Client: The target is a DUF488 family protein: MPIRMKRIYAPIEAEDGKRVLVDRLWPRGVSKLEAKIDEWPKILTPSNELRKWYHQDMVAHWDEFKVRYMKELAAHPTELNDLRQLAVREQITLLTAAKEEQHNHVVILKQCLEQK

The starting nanobody, numbered sequentially along its chain, is: QVQLQESGGGLVQAGGSLRLSCAASGGSLRLTAMGWFRQAPGKEREFVAASFSSGGRTYYADSVRGRFTISRDNAKNTVYLEMNSLKPEDTAVYYCAAGFLDEDEYSREPLYLFWGQGTQVTVSS

Folding the sequences together gives this model.
Amino acid sequence: MPIRMKRIYAPIEAEDGKRVLVDRLWPRGVSKLEAKIDEWPKILTPSNELRKWYHQDMVAHWDEFKVRYMKELAAHPTELNDLRQLAVREQITLLTAAKEEQHNHVVILKQCLEQK
Amino acid sequence: QVQLQESGGGLVQAGGSLRLSCAASGGSLRLTAMGWFRQAPGKEREFVAASFSSGGRTYYADSVRGRFTISRDNAKNTVYLEMNSLKPEDTAVYYCAAGFLDEDEYSREPLYLFWGQGTQVTVSS
């Protein structure tokens, strides 16, 4: 099944399937009860250090961010595989508060889940 | 879809003991933390104890250290709170909580995604 991506602020849809939050920090203004998050694999999100560095200049840092985030993911193969197996068995939606839709960590994570 | 079911609450005399249980079901990814919070009438909910799946580390609020013991049965996906030397001030609704926390976040209530309905513990003088 294709892995979906959307902002956590977007309306919840039946097509979402399992709702997987992939931000390190809980998004501001989001109710836990209303968000209906099924999974929150924080270990598969960018480290605080990498996130802070990337946000200093997202345009200039994007190419290096991709490499460094993929290295962080490679350090957690069991957790990455568990999420990959969930995505094979069920529809999942990766959720983020990030406003940038094309150059964010979720694009990288989705690619990693689908390629291997 | 993680569902938490508490059991084991009840009425006990001061100095007595109780064992609470909390079983988790319905999840797909491994929960990193399971623990207990409590809420006495008219007070805010407070941290009691937490157990982490990796390393077997446990954490306690100061008010219960040495009297309460948290343990985990990984095969049953269940956490226990053994409460000894109970005092009237331990009277509260005890809530099981679970989530995907880092260990330094063990007492941060907003980071626990999943909650049980609570079980009443009453300690009579």

Consultant: All structures and binding changes here are computed predictions, not laboratory measurements.

Client: Is the L111M, L113P variant a predicted upgrade or downgrade?

Consultant: A large downgrade. In the binder's CDR3, Leu113 rests against the target's Trp26, Lys32 and Trp40, while Leu111 grazes the last two. The variant has no reliable placement. Proline may cost hydrophobic contact and constrain the backbone, though methionine could share the blame.

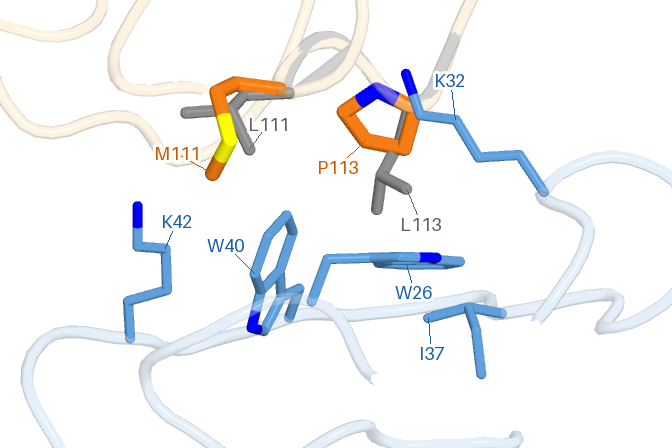
L111M and L113P laid onto the earlier pose near target Trp26, Lys32 and Trp40, with old side chains gray, new ones orange and target residues blue. Throughout, dashed lines are the polar contacts of just the one model drawn; the text counts only contacts that most of the models share.

Client: Can F100Y with E105L out-bind the working design, still our starting sequence, in the predictions?

Consultant: No, it falls far short. In CDR3, Phe100 lies against the target's Glu39 and Trp40, and Glu105 forms a salt bridge with target Lys42. Leucine cannot make that charge pair, which may be why no dependable pose emerges.

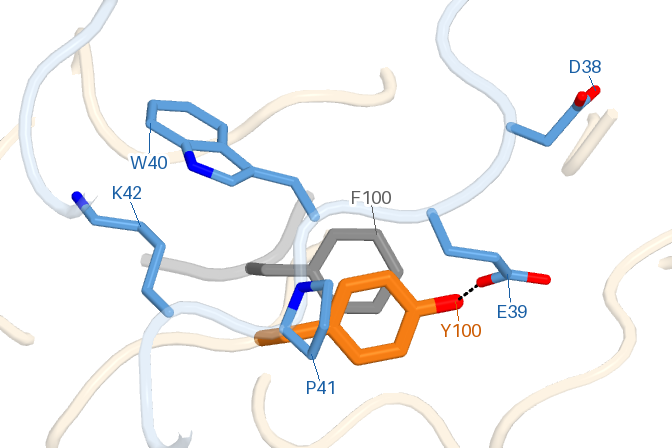
F100Y beside target Glu39, Trp40 and Lys42.

Client: Is G27A with L29V predicted to be an improvement?

Consultant: No, a long step backward. In CDR1, Gly27 brushes target Glu39. Binder Leu29 hydrogen-bonds to that glutamate through its backbone and nestles among the target's Glu39, Pro41, Asp82 and Leu83. The variant's position is uncertain; valine may be too short, or alanine may restrict the loop.

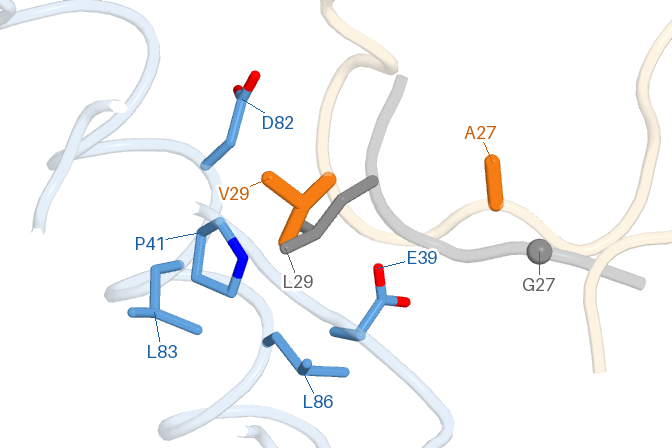
G27A and L29V near target Glu39, Pro41 and Leu83.

Client: For modelled binding, is Y112N with F114M an upgrade or a downgrade?

Consultant: A steep downgrade. These CDR3 aromatics make only glancing contact, Tyr112 with target Lys32 and Phe114 with target Ile37 and Asp38. That hardly explains the loss of a credible pose, so perhaps the rings support the loop's shape.

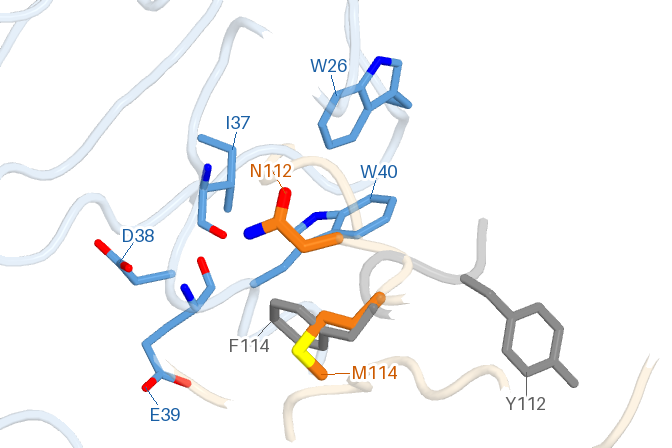
Y112N and F114M laid onto the earlier pose near target Ile37, Asp38 and Trp40.

Client: Is L29I with Y112V expected to out-bind the working design?

Consultant: No, it trails badly and finds no settled position. Isoleucine matches leucine's size but branches nearer the backbone, which may fit poorly by target Pro41 and Leu83. The simultaneous loss of the binder's Tyr112 ring leaves the cause open.

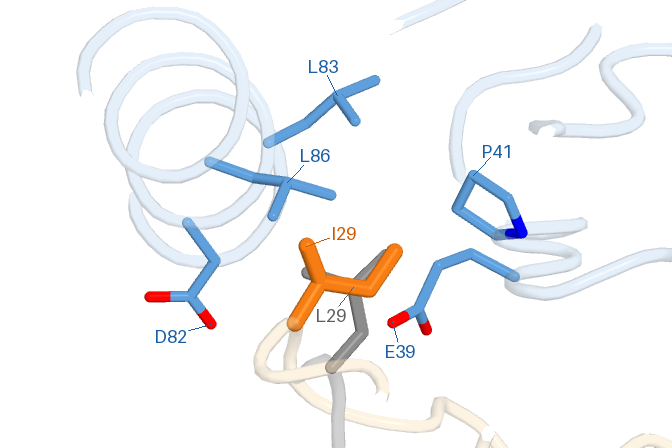
L29I among target Glu39, Pro41, Asp82 and Leu83.

Client: Do the predictions make Y106G with P110E an improvement?

Consultant: No, roughly equal, so the working design stays. CDR3 position 106 has no consistent target contact as tyrosine or glycine. Binder Glu110 keeps the backbone hydrogen bond that proline makes to target Lys32, plausibly because that bond needs no particular side chain.

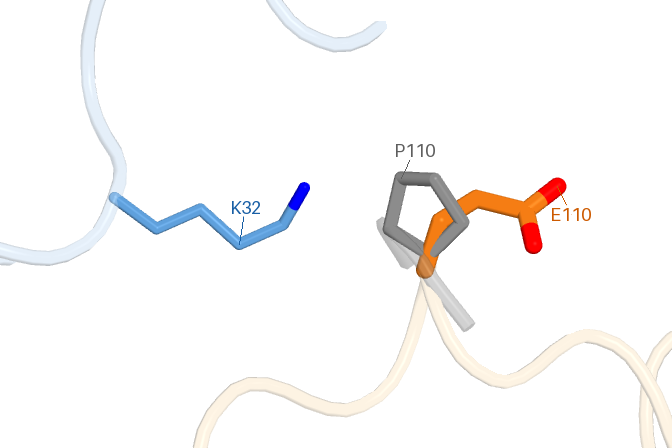
P110E beside target Lys32.

Client: Is S28H with L113I a computed upgrade or downgrade?

Consultant: A major downgrade, with no trustworthy pose. In CDR1, Ser28 sits against target Leu86 and hydrogen-bonds through its backbone to target Glu39. Histidine may crowd that spot, or isoleucine at binder position 113 may fit the target's tryptophans poorly.

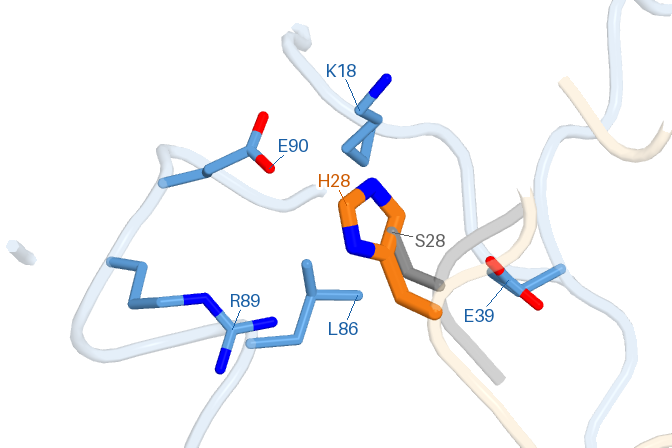
S28H near target Glu39, Leu86 and Arg89.

Client: Can S28T with P110E beat the working design on predicted binding?

Consultant: No, it falls far short, and its placement is unresolved. P110E is tolerated alongside Y106G, so suspicion falls on threonine. Even its extra methyl may be awkward beside target Glu39 and Leu86, although no variant tests it alone.

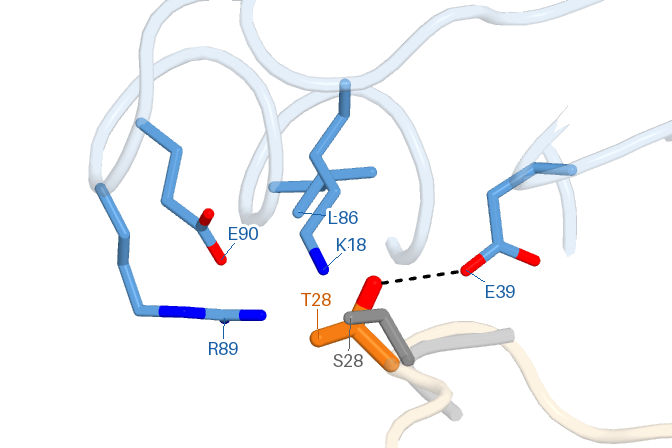
S28T near target Glu39 and Leu86.

Client: Is F100W with E105Q a modelled improvement?

Consultant: No, a step backward, again without a firm pose. Tryptophan puts a larger ring where phenylalanine meets target Glu39 and Trp40, and glutamine removes the charge that pairs with target Lys42. Either could matter.

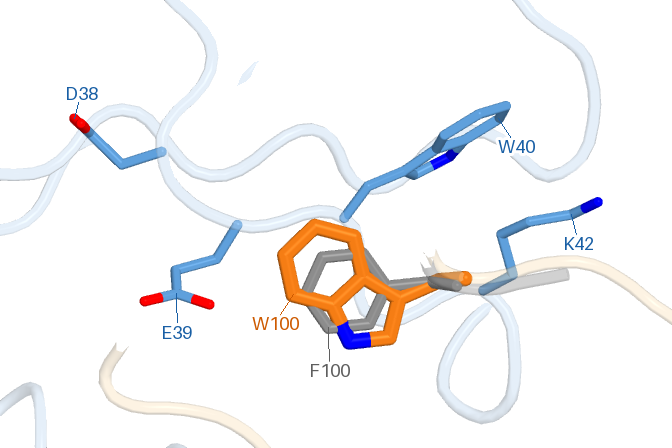
F100W near target Glu39, Trp40 and Lys42.

Client: Is R30K with F100Y a predicted upgrade or downgrade?

Consultant: A downgrade. In CDR1, Arg30 skims target Glu79, whereas lysine makes no lasting contact. Binder Tyr100 keeps phenylalanine's packing and adds a hydrogen bond to target Glu39. The binder's Gln1 reaches target Asp38, but its Leu113 trades target Trp40 for Ile37, perhaps a poor exchange. Since tyrosine can hold a pose here, E105L looks the likelier problem in their earlier pairing.

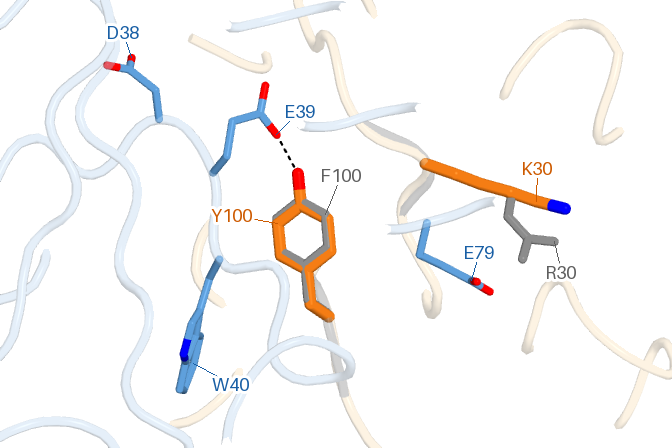
R30K and F100Y with target Glu39, Trp40 and Glu79.

Client: Should we expect L101W with F114S to out-bind the working design?

Consultant: No, it falls well short and cannot be placed with confidence. In CDR3, Leu101 only brushes target Lys42, and Phe114 is similarly peripheral. These contacts explain little; added bulk at one site or a missing ring at the other might distort the loop.

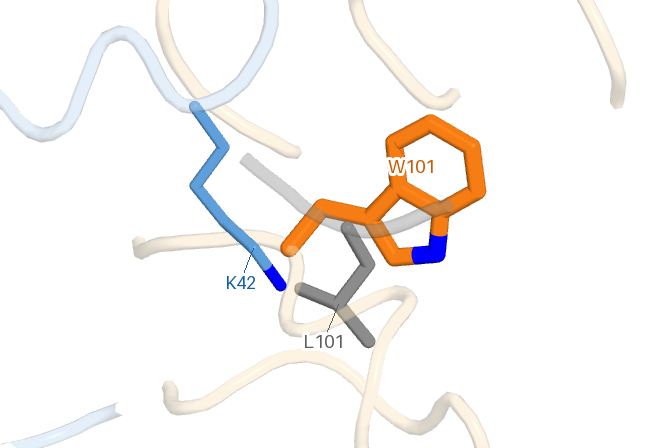
L101W beside target Lys42.

Client: Is G27A with L111V predicted to improve matters?

Consultant: No, it is a big step backward, with no stable placement. Both original binder residues touch the target only lightly. Both variants containing G27A fare badly, hinting that glycine's backbone freedom matters, but each has another mutation.

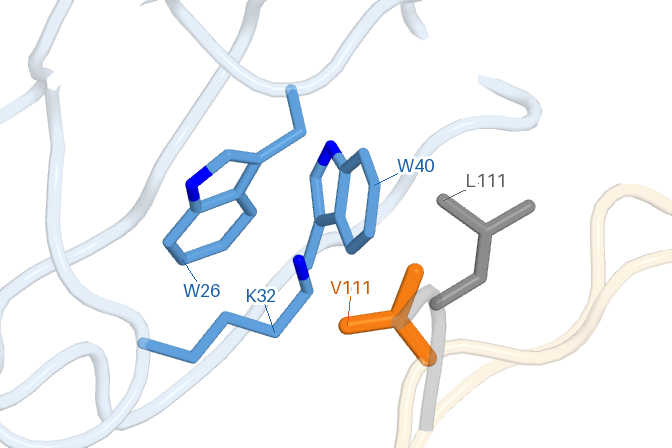
L111V near target Trp26, Lys32 and Trp40.

Client: For computed binding, is P110S with Y112E an upgrade or a downgrade?

Consultant: A severe downgrade. Serine could in principle keep the backbone bond to target Lys32, yet no convincing pose appears. Every variant replacing binder Tyr112 fares badly, so I suspect that ring, without being able to isolate it.

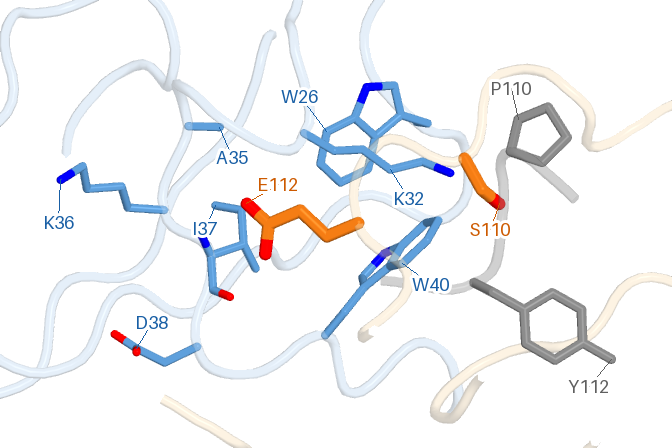
P110S and Y112E laid onto the earlier pose near target Lys32, Ile37 and Trp40.

Client: Can S28Y with L29S out-bind the working design in the predictions?

Consultant: No, it lags far behind, its position undefined. Tyrosine brings a large ring beside target Leu86, while serine removes the hydrophobic side chain that meets target Pro41 and Leu83. This CDR1 pair seems to suit a small residue followed by leucine.

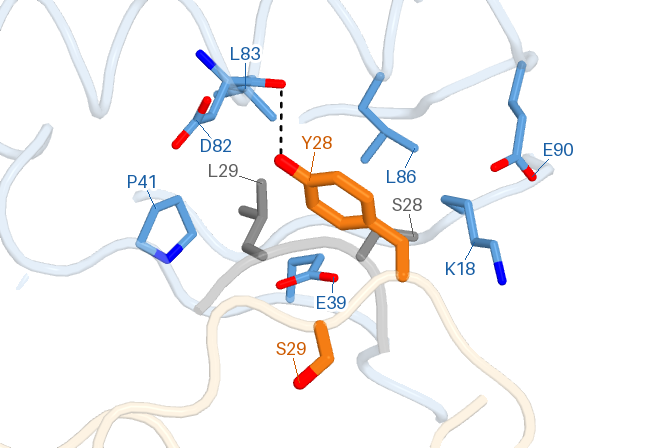
S28Y and L29S near target Glu39, Pro41, Leu83 and Leu86.

Client: Is F100A with L111S a predicted improvement?

Consultant: Yes, an improvement, and it becomes the working design. Binder position 100 gives up its ring contacts with target Glu39 and Trp40 and instead hydrogen-bonds, backbone to backbone, with target Lys42 and Ile43. Binder Ser111 and Leu101 now lie against that lysine, although Leu113 leaves target Lys32. In CDR1, Arg30 gains contact with target Thr78 and a salt bridge to Asp82. Smaller side chains may let CDR3 settle closer, but the credit belongs to the pair.

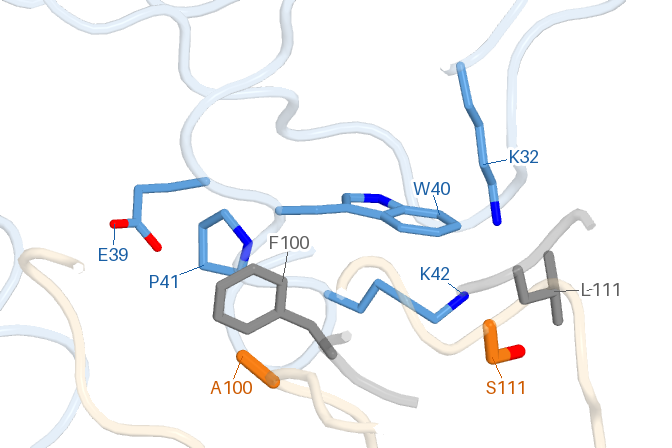
F100A and L111S near target Glu39, Trp40 and Lys42.

Client: On that background, is D102H with P110K a modelled upgrade or downgrade?

Consultant: An upgrade, so both mutations carry forward. In CDR3, Asp102 forms a salt bridge with target Arg24 and touches Ile43. Histidine lies against both and hydrogen-bonds to the arginine and to the backbone of target Lys42. Binder Asp104 now supplies a salt bridge to Arg24. Binder Lys110 loses the backbone bond to target Lys32 and only grazes it and Trp40. The contacts point toward histidine as the benefit, though that is an inference.

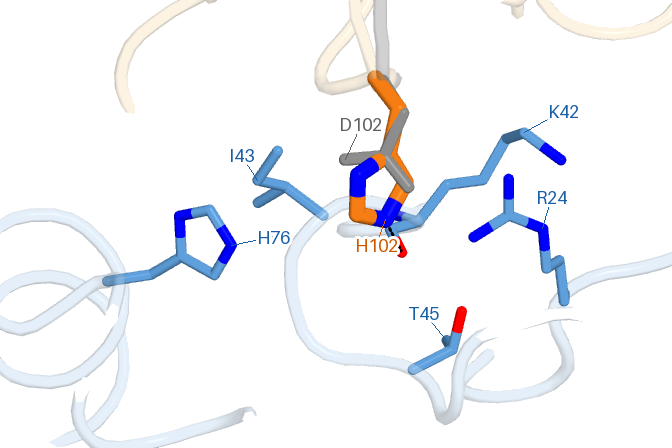
D102H among target Arg24, Lys42 and Ile43.

Client: Is L101D with D104N expected to out-bind this working design?

Consultant: No, it falls far short, with no reliable pose. Aspartate removes the leucine lying against target Lys42, and the opposite charge evidently does not rescue the variant. Asparagine gives up the salt bridge to target Arg24. Either loss could be responsible.

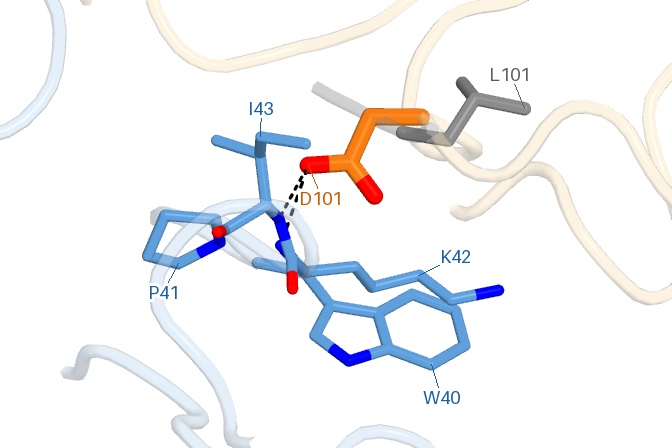
L101D near target Pro41, Lys42 and Ile43.

Client: Is S111E with L113V a predicted improvement?

Consultant: No, a large step backward, and its placement is doubtful. Glutamate may be too bulky where serine meets target Lys42. Valine shortens the side chain that now covers the target's Trp26, Glu39 and Trp40, and may leave a gap.

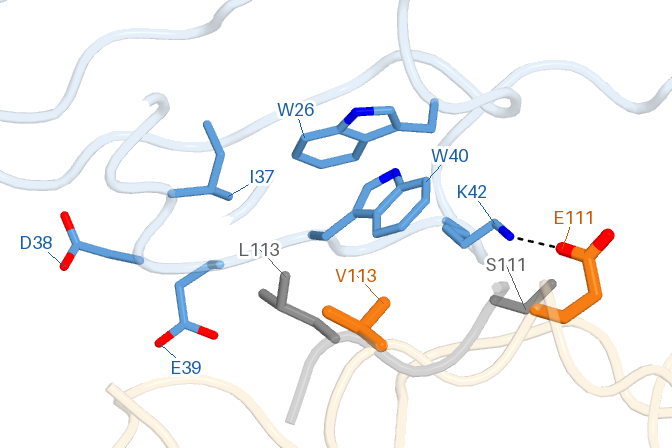
S111E and L113V near target Trp26, Trp40 and Lys42.

Client: Which design comes out best overall?

Consultant: The one carrying F100A, D102H, P110K and L111S. Its predicted binding is far better than the start's, though confidence in its interface is only moderate: QVQLQESGGGLVQAGGSLRLSCAASGGSLRLTAMGWFRQAPGKEREFVAASFSSGGRTYYADSVRGRFTISRDNAKNTVYLEMNSLKPEDTAVYYCAAGALHEDEYSREKSYLFWGQGTQVTVSS

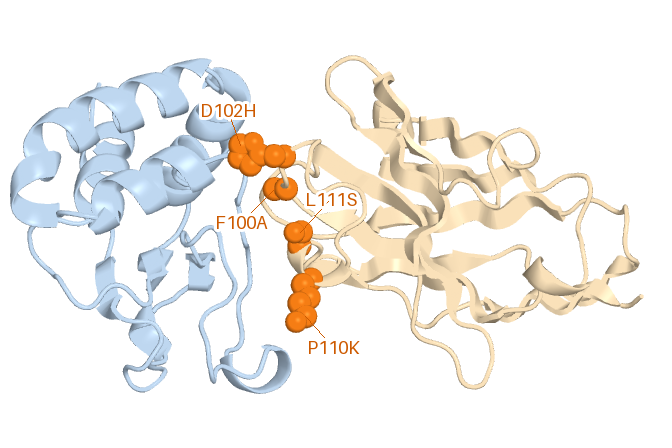
The final complex, with the target pale blue, the binder pale orange and side chains that differ from the start as orange spheres.

Client: What does this target want from a binder?

Consultant: In CDR1, the predictions favor small Ser28 with its backbone bond to target Glu39, Leu29 against target Pro41, Leu83 and Leu86, and Arg30 paired with target Asp82.

In CDR3, they favor small residues at 100 and 111 together, with the Ala100 backbone meeting target Lys42 and Ile43. His102 offers packing and hydrogen bonds around target Arg24. Acidic Asp104 and Glu105 pair with that arginine, and Glu105 also with Lys42. Leu101 lies along the same lysine, and Leu113 covers the target's Trp26 and Trp40. Position 110 seems more permissive.

The predictions disfavor variants that enlarge Ser28, replace those leucines even conservatively, neutralize those acids, or remove Gly27, Tyr112 or Phe114. Because every mutation comes paired with another, each single-position preference remains an inference.